Substitutions in a nanobody against a hydrogenase expression/formation protein

The starting design is a 115-residue nanobody set against a hydrogenase expression/formation protein from Gammaproteobacteria. Every structure and binding effect here is computed, and none is measured.

Target sequence: MSGLSEIGVKVESEGPSEPELRGNTLPLLHEIRHALGRLVESGEPTVIDVQSLPMGPGDMDRLMGALGDGEVRAELEALGTTVIRESRYSGVWIIEHMNGSGGVASRFIEISWVPDLLQAQAEDVQKGLTELVDALASAGN

Starting nanobody: QVQLVESGGGLVQAGGSLRLSCAASGFTLSSYNAAWYRQAPGKEREWVAAIYSGSGSTKYADSVKGRFTISRDNAKNTVYLQMNSLKPEDTAVYYCYVLTTRQYWGQGTQVTVSA

Predicted complex (target, then binder):
Amino acid sequence: MSGLSEIGVKVESEGPSEPELRGNTLPLLHEIRHALGRLVESGEPTVIDVQSLPMGPGDMDRLMGALGDGEVRAELEALGTTVIRESRYSGVWIIEHMNGSGGVASRFIEISWVPDLLQAQAEDVQKGLTELVDALASAGN
Amino acid sequence: QVQLVESGGGLVQAGGSLRLSCAASGFTLSSYNAAWYRQAPGKEREWVAAIYSGSGSTKYADSVKGRFTISRDNAKNTVYLQMNSLKPEDTAVYYCYVLTTRQYWGQGTQVTVSA
Repeated sequence: MSGLSEIGVKVESEGPSEPELRGNTLPLLHEIRHALGRLVESGEPTVIDVQSLPMGPGDMDRLMGALGDGEVRAELEALGTTVIRESRYSGVWIIEHMNGSGGVASRFIEISWVPDLLQAQAEDVQKGLTELVDALASAGN
Repeated sequence: QVQLVESGGGLVQAGGSLRLSCAASGFTLSSYNAAWYRQAPGKEREWVAAIYSGSGSTKYADSVKGRFTISRDNAKNTVYLQMNSLKPEDTAVYYCYVLTTRQYWGQGTQVTVSA
């Protein structure tokens, strides 16, 4: 189970006078770079559970700002709304599960060719086939 | 390796109560959104209740609201479903579900409510 065993990155920043740009954000971006390297080299995906990382004030905003937005955005309804969006870096995906109050309950970064949650499950595909066959039979009347 | 193991199902008379447990191994349950689903014979699997990471807020399907309570015991890495005032319509296989970057399902536990 690759996603749940991934190790978060912890970086201690010096005192309150240091720019927040050097807190956990920079080392985490380096971890993402290494994960992208592994993806390109071997196809190995990586998952980072961002909500489990020790984050200083503003670190999350800086990380999301540095990752930016790419061209792909998807929404799915599973346990409420889940937003999956590509960062400005192809292969780096941001996955956010909403808590029903409009806030983010959990957030992940997945480094992969395609996020696993976007892949149709075999069971669902089989059900979809049956439903489409039934619909076409009805339309033939 | 992630595992979800449900227990606590069984046969109960209408009006009775059961508590289902979903013990997780291979990850820390409190870090992730978790839910219970159920599937009655001949019906589609349906969502029952959810408990969200962080705040621990809960949501319920209208059909069980006020009768069922989802909860979490972090020390035992376990999610519970307390089912009260059970009705024959609650008869189903109940599945534990955890959503991360993947969908994880338990094997299910049978609940049968007799009239």

Numbering runs sequentially along each chain, with no antibody scheme. The binder's CDR3 lies across target strands: Thr100 hydrogen-bonds through its backbone to target His97, and Thr101 rests on target Val47, Ile95 and Phe108. Binder Ala35 and Tyr97 meet Leu79 in a target loop, while binder Arg102 and Glu44 form salt bridges with target Asp116 and Lys127, both in helices.

The first design carries p.Tyr97Trp in CDR3, which is predicted to make it bind worse. The tyrosine lies against target Leu79, and with tryptophan no reliable pose emerges. The larger ring may not fit beside that leucine.

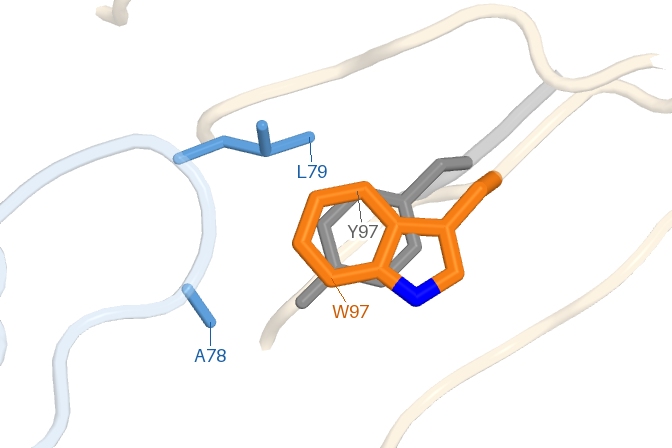
Binder p.Tyr97Trp near target Ala78 and Leu79, with the old side chain gray, the new one orange and target residues blue. Here and below, any dashes link polar atoms that lie close in one sampled model; a bond that most other predictions lack is treated as absent in the text.

In silico, the affinity of the CDR1 variant p.Tyr32Thr is on par with the running best, still the starting design. Threonine gives up the tyrosine's hydrogen bond to target Asp49 and its packing on target Phe108. Binder Ser31 now bonds to Asp49, and CDR2 gains packing on target Leu79 and Ala105, which may compensate. The substitution is not kept.

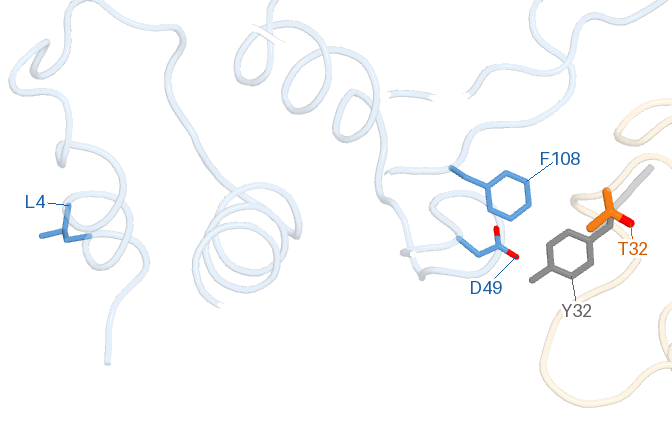
Binder p.Tyr32Thr with target Leu4, Asp49 and Phe108.

For p.Asn33Arg in CDR1, the predicted strength of binding shrinks sharply. Asparagine only grazes target Leu79, His97, Ala105 and Ser106, yet the arginine variant finds no dependable placement. A long, charged side chain probably lacks room there.

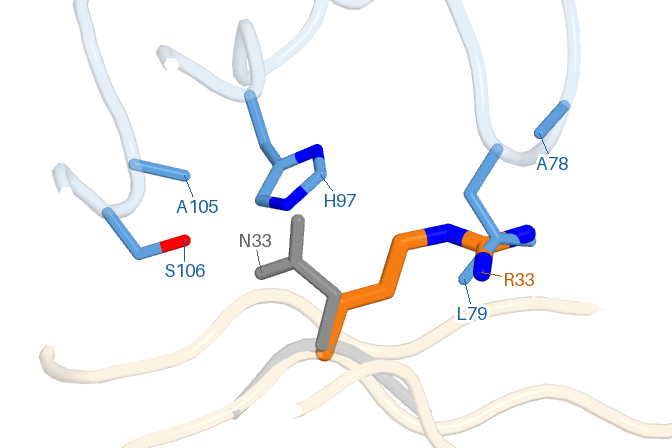
Binder p.Asn33Arg laid onto the earlier pose, near target Leu79, His97, Ala105 and Ser106.

Together, p.Phe27Trp in CDR1 and p.Thr101Asp in CDR3 make the modelled binding far worse, and the pose becomes uncertain. Phe27 has no lasting target contact, whereas Thr101 covers target Val47, Ile95 and Phe108. Burying a carboxylate on that nonpolar patch is a plausible cost, though neither substitution is tested alone.

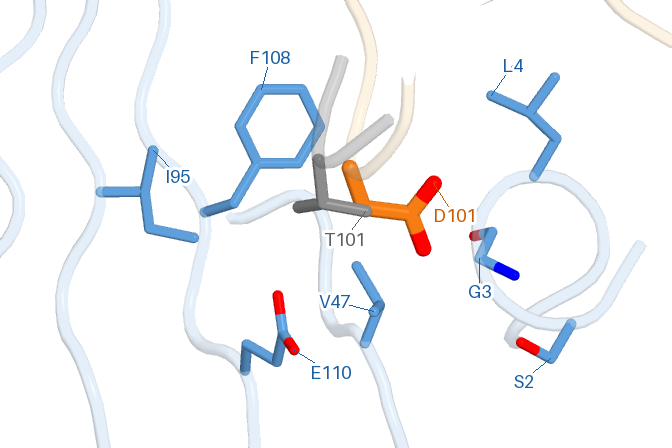
Binder p.Thr101Asp laid onto the earlier pose, near target Val47, Ile95 and Phe108.

With p.Tyr52His in CDR2, computed affinity falls far below the running best. The tyrosine leans on target Asn99 and Ala105, and the histidine design has no convincing pose. A smaller, more polar ring may cover this surface too poorly.

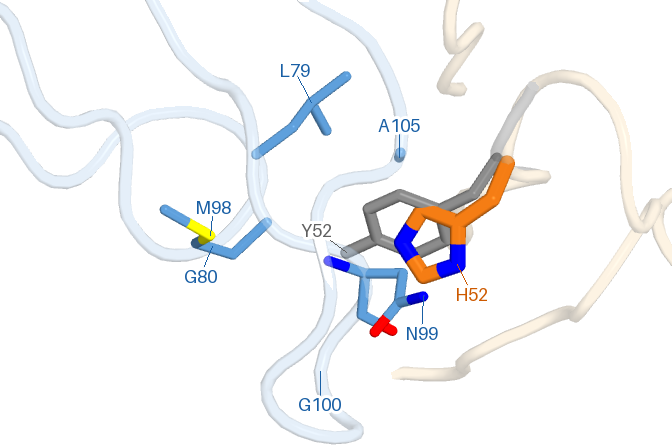
Binder p.Tyr52His laid onto the earlier pose, near target Leu79, Asn99 and Ala105.

For p.Ser31Asp with p.Tyr32Thr, both in CDR1, the predicted strength of binding grows. Ser31 only brushes target Asp49 and Ser106, while Asp31 packs against target Asp49 and Gln51 and bonds through its backbone to Ser106. Thr32 keeps just a faint touch on target Phe108.

The pose shifts too. Binder Asn33 bonds to the backbone of target Leu79, Tyr52 moves from target Asn99 onto Leu79, and Ser53 trades its hydrogen bond from target Ala105 to Ser106. This reseating may outweigh the like charges of binder Asp31 and target Asp49. Since Thr32 alone is neutral, Asp31 appears to matter, at least in its company. Both are carried forward.

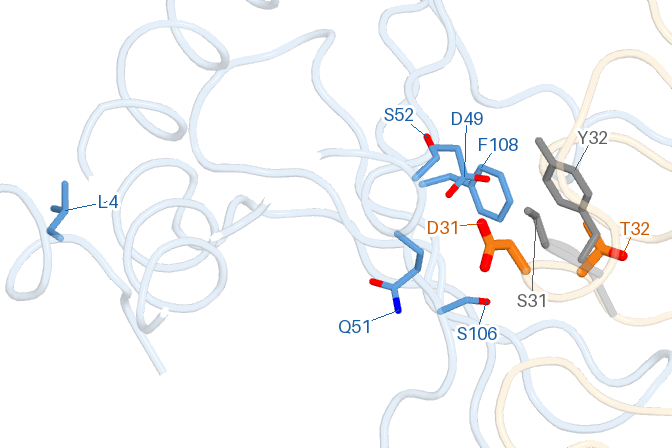
Binder p.Ser31Asp and p.Tyr32Thr with target Asp49, Gln51, Ser106 and Phe108.

Adding p.Ser53Thr in CDR2 is predicted to make the binder hold the target better. The serine's hydrogen bond to target Ser106 gives way to packing on target Ala105 and Ser106, plausibly through the added methyl group. Binder Ala50 reaches target Leu79 and Leu99 gains a backbone bond to target His97, while Thr100 leaves target Phe108. This becomes the running best.

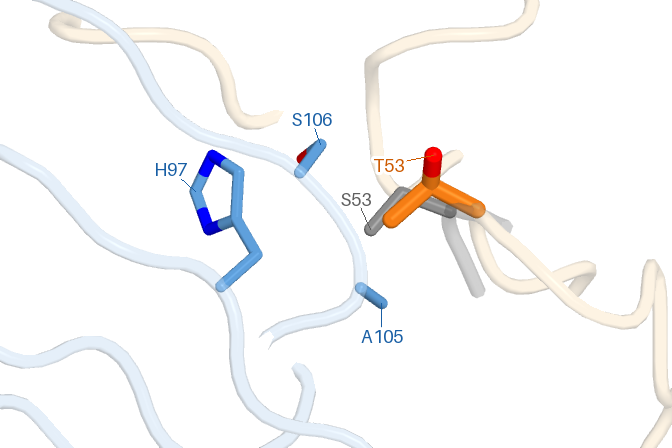
Binder p.Ser53Thr with target His97, Ala105 and Ser106.

In silico, affinity declines steeply with p.Ala35Met in CDR1 and p.Gln103Val in CDR3, and no trustworthy pose remains. Ala35 sits against target Leu79, while Gln103 only skims target Leu117 and Gln121. Methionine may crowd the leucine, but the two effects cannot be separated.

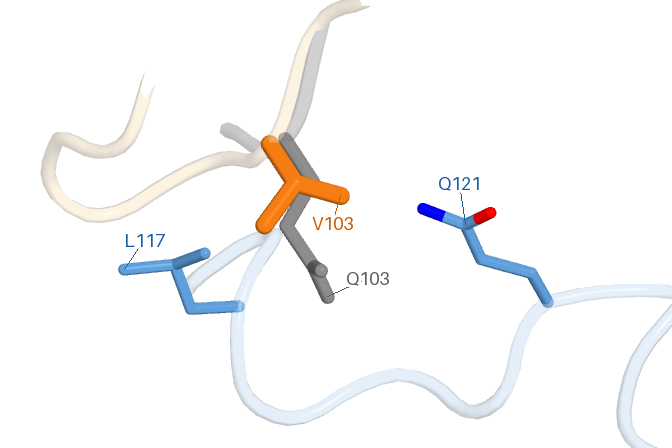
Binder p.Gln103Val laid onto the earlier pose, near target Leu117 and Gln121.

For p.Ala50Leu in CDR2, the modelled strength of binding drops greatly. Leucine touches target Leu79 as alanine does, but binder Tyr52 moves off Leu79 onto target Asn99 and Gly100, and Asn33 gains a bond to the backbone of target Met98. The extra bulk seems to disturb the fit around Leu79.

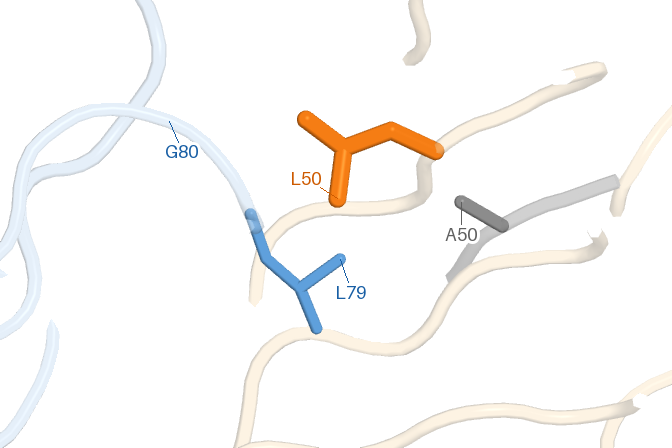
Binder p.Ala50Leu with target Leu79 and Gly80.

In CDR3, p.Arg102Asp makes the predicted binding far worse. Arginine packs against target Asp116 and forms a salt bridge with it, and the aspartate variant cannot be placed with confidence. The substitution would put two negative charges where a complementary pair stood.

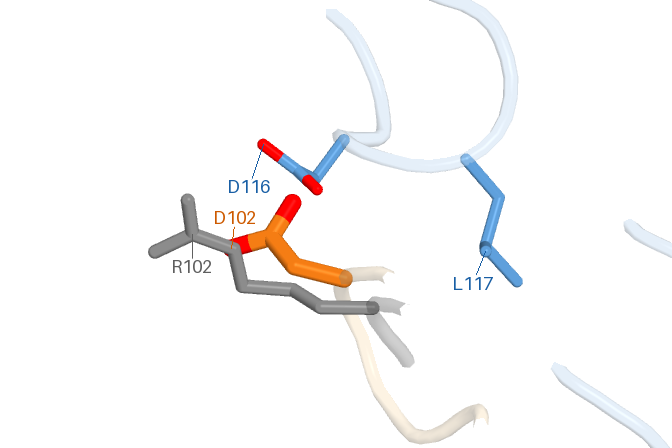
Binder p.Arg102Asp laid onto the earlier pose, near target Asp116 and Leu117.

The computed affinity of the p.Asp31Tyr variant is far below the running best. Tyrosine keeps the backbone bond to target Ser106 and packs on target Gln51 and Ser52, but leaves target Asp49. Removing the like charge evidently does not suffice, and the ring may be a poor fit.

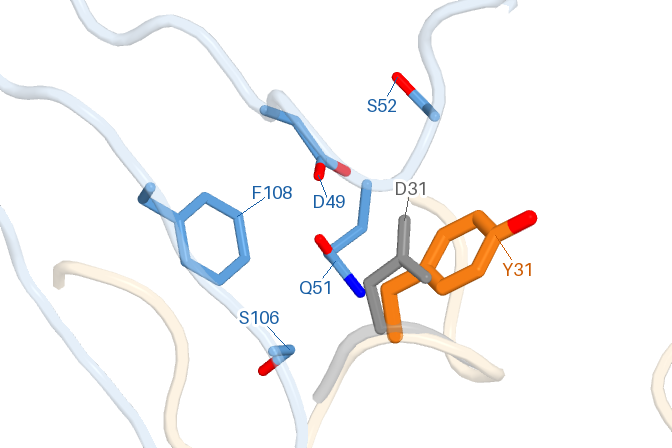
Binder p.Asp31Tyr with target Asp49, Gln51, Ser52 and Ser106.

For the reversion p.Asp31Ser, the expected strength of binding shrinks greatly. Serine hydrogen-bonds to target Asp49 and keeps the Ser106 bond, but no longer packs on Asp49 or Gln51. Binder Ala50 also loses target Leu79, and Leu99 its bond to target His97. Aspartate may therefore help seat the whole binder, which an attractive local hydrogen bond does not replace.

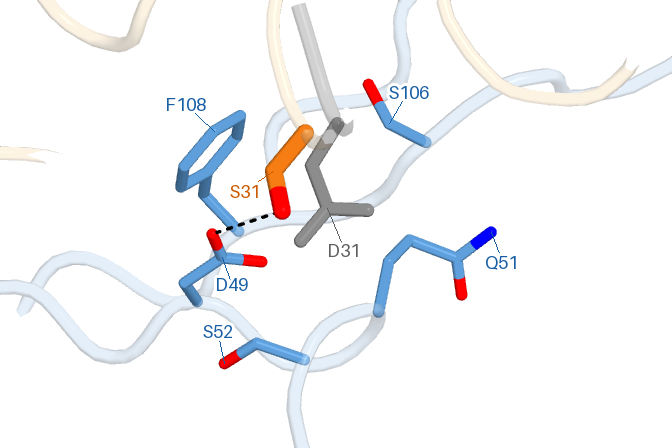
Binder p.Asp31Ser with target Asp49, Gln51 and Ser106.

The substitution p.Arg102Leu is predicted to leave binding far worse, without a settled pose. Leucine brings no repulsion but cannot pair with target Asp116. Taken with the aspartate variant, this suggests that losing the arginine and its salt bridge is costly in itself.

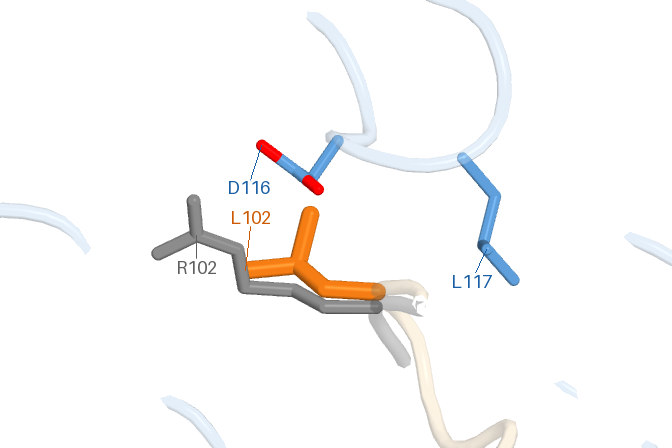
Binder p.Arg102Leu laid onto the earlier pose, near target Asp116 and Leu117.

In silico, the affinity of the CDR3 variant p.Thr100Ser improves over the running best. Both residues make the same backbone hydrogen bond to target His97, so the contacts do not explain the gain. Threonine had already left target Phe108, and its methyl group may be dispensable. Ser100 is carried forward.

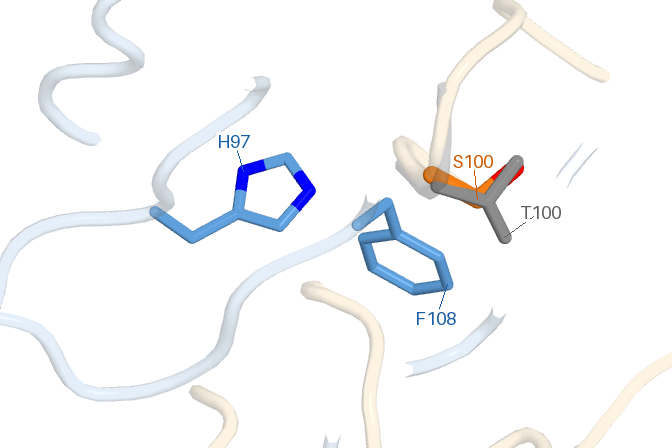
Binder p.Thr100Ser with target His97 and Phe108.

For p.Asp31Glu with p.Tyr97Leu, the predicted strength of binding falls steeply. Glutamate keeps the target Gln51 and Ser106 contacts and stays near the negative charge of target Asp49, but no longer packs on it. Leu97 still meets target Leu79. The longer acid or the missing aromatic ring could be responsible.

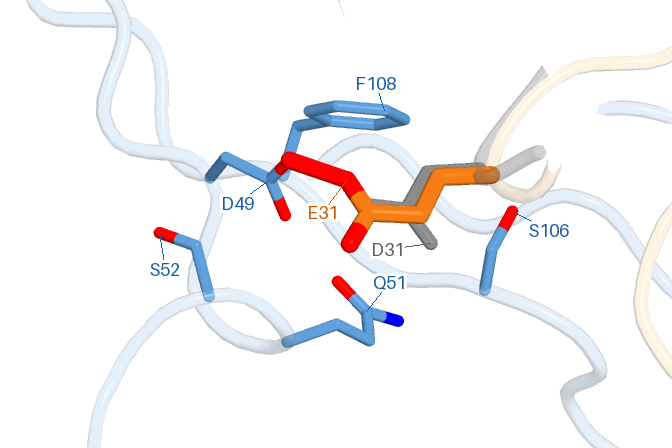
Binder p.Asp31Glu with target Asp49, Gln51 and Ser106.

Combining p.Asp31Ser and p.Asn33Ser makes the modelled binding far worse, with no clear pose. Asn33 packs on target Leu79 and bonds to its backbone, which serine may be too short to reach. Ser31 alone is already very costly in an earlier design, so the share owed to Ser33 is unknown.

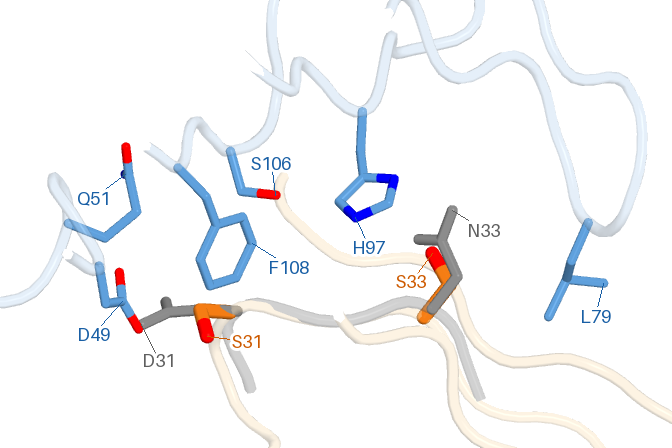
Binder p.Asp31Ser and p.Asn33Ser laid onto the earlier pose, near target Asp49, Gln51, Leu79 and Ser106.

With p.Thr28Val in CDR1, computed affinity is about level with the running best. Threonine grazes target Asp49, and valine, of similar shape, grazes target Asp49 and Ser52. The hydroxyl seems to matter little at this edge, and the substitution is not kept.

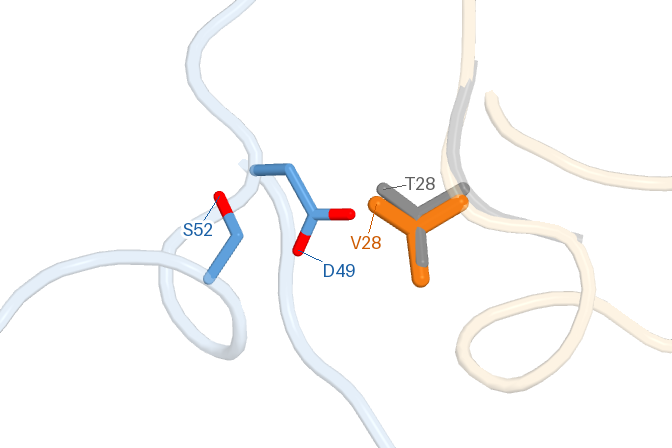
Binder p.Thr28Val with target Asp49 and Ser52.

The best design overall carries p.Ser31Asp, p.Tyr32Thr, p.Ser53Thr and p.Thr100Ser. It is predicted to bind far better than the start, with a confidently modelled interface.

Final nanobody: QVQLVESGGGLVQAGGSLRLSCAASGFTLSDTNAAWYRQAPGKEREWVAAIYTGSGSTKYADSVKGRFTISRDNAKNTVYLQMNSLKPEDTAVYYCYVLSTRQYWGQGTQVTVSA

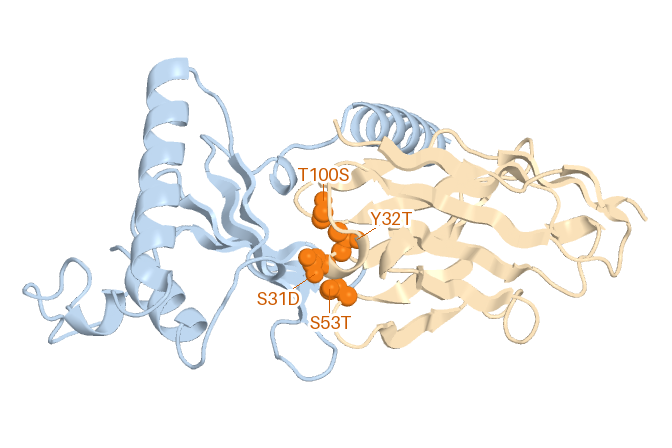
The final complex, with the target pale blue, the binder pale orange and side chains that differ from the start as orange spheres.

The predictions favor a binder that closely surrounds target Leu79, using small Ala35 and Ala50, aromatic Tyr52 and Tyr97, Leu99, and Asn33 for a bond to the target backbone. Along the target's strands they favor short side chains: Asp31, accompanied by Thr32, beside target Asp49 and Gln51; Thr53 on target Ala105 and Ser106; and Ser100 at target His97. Thr101 covers the nonpolar patch of target Val47, Ile95 and Phe108. Binder Arg102 should keep its pairing with target Asp116, while the framework salt bridges from Glu44 to target Lys127 and Arg45 to target Glu123 are present but untested.

The predictions disfavor extra bulk around target Leu79, histidine at binder position 52, an acidic or nonpolar residue at 102, and probably a charge at 101. They also disfavor replacing binder Asp31 merely because it sits near a like charge.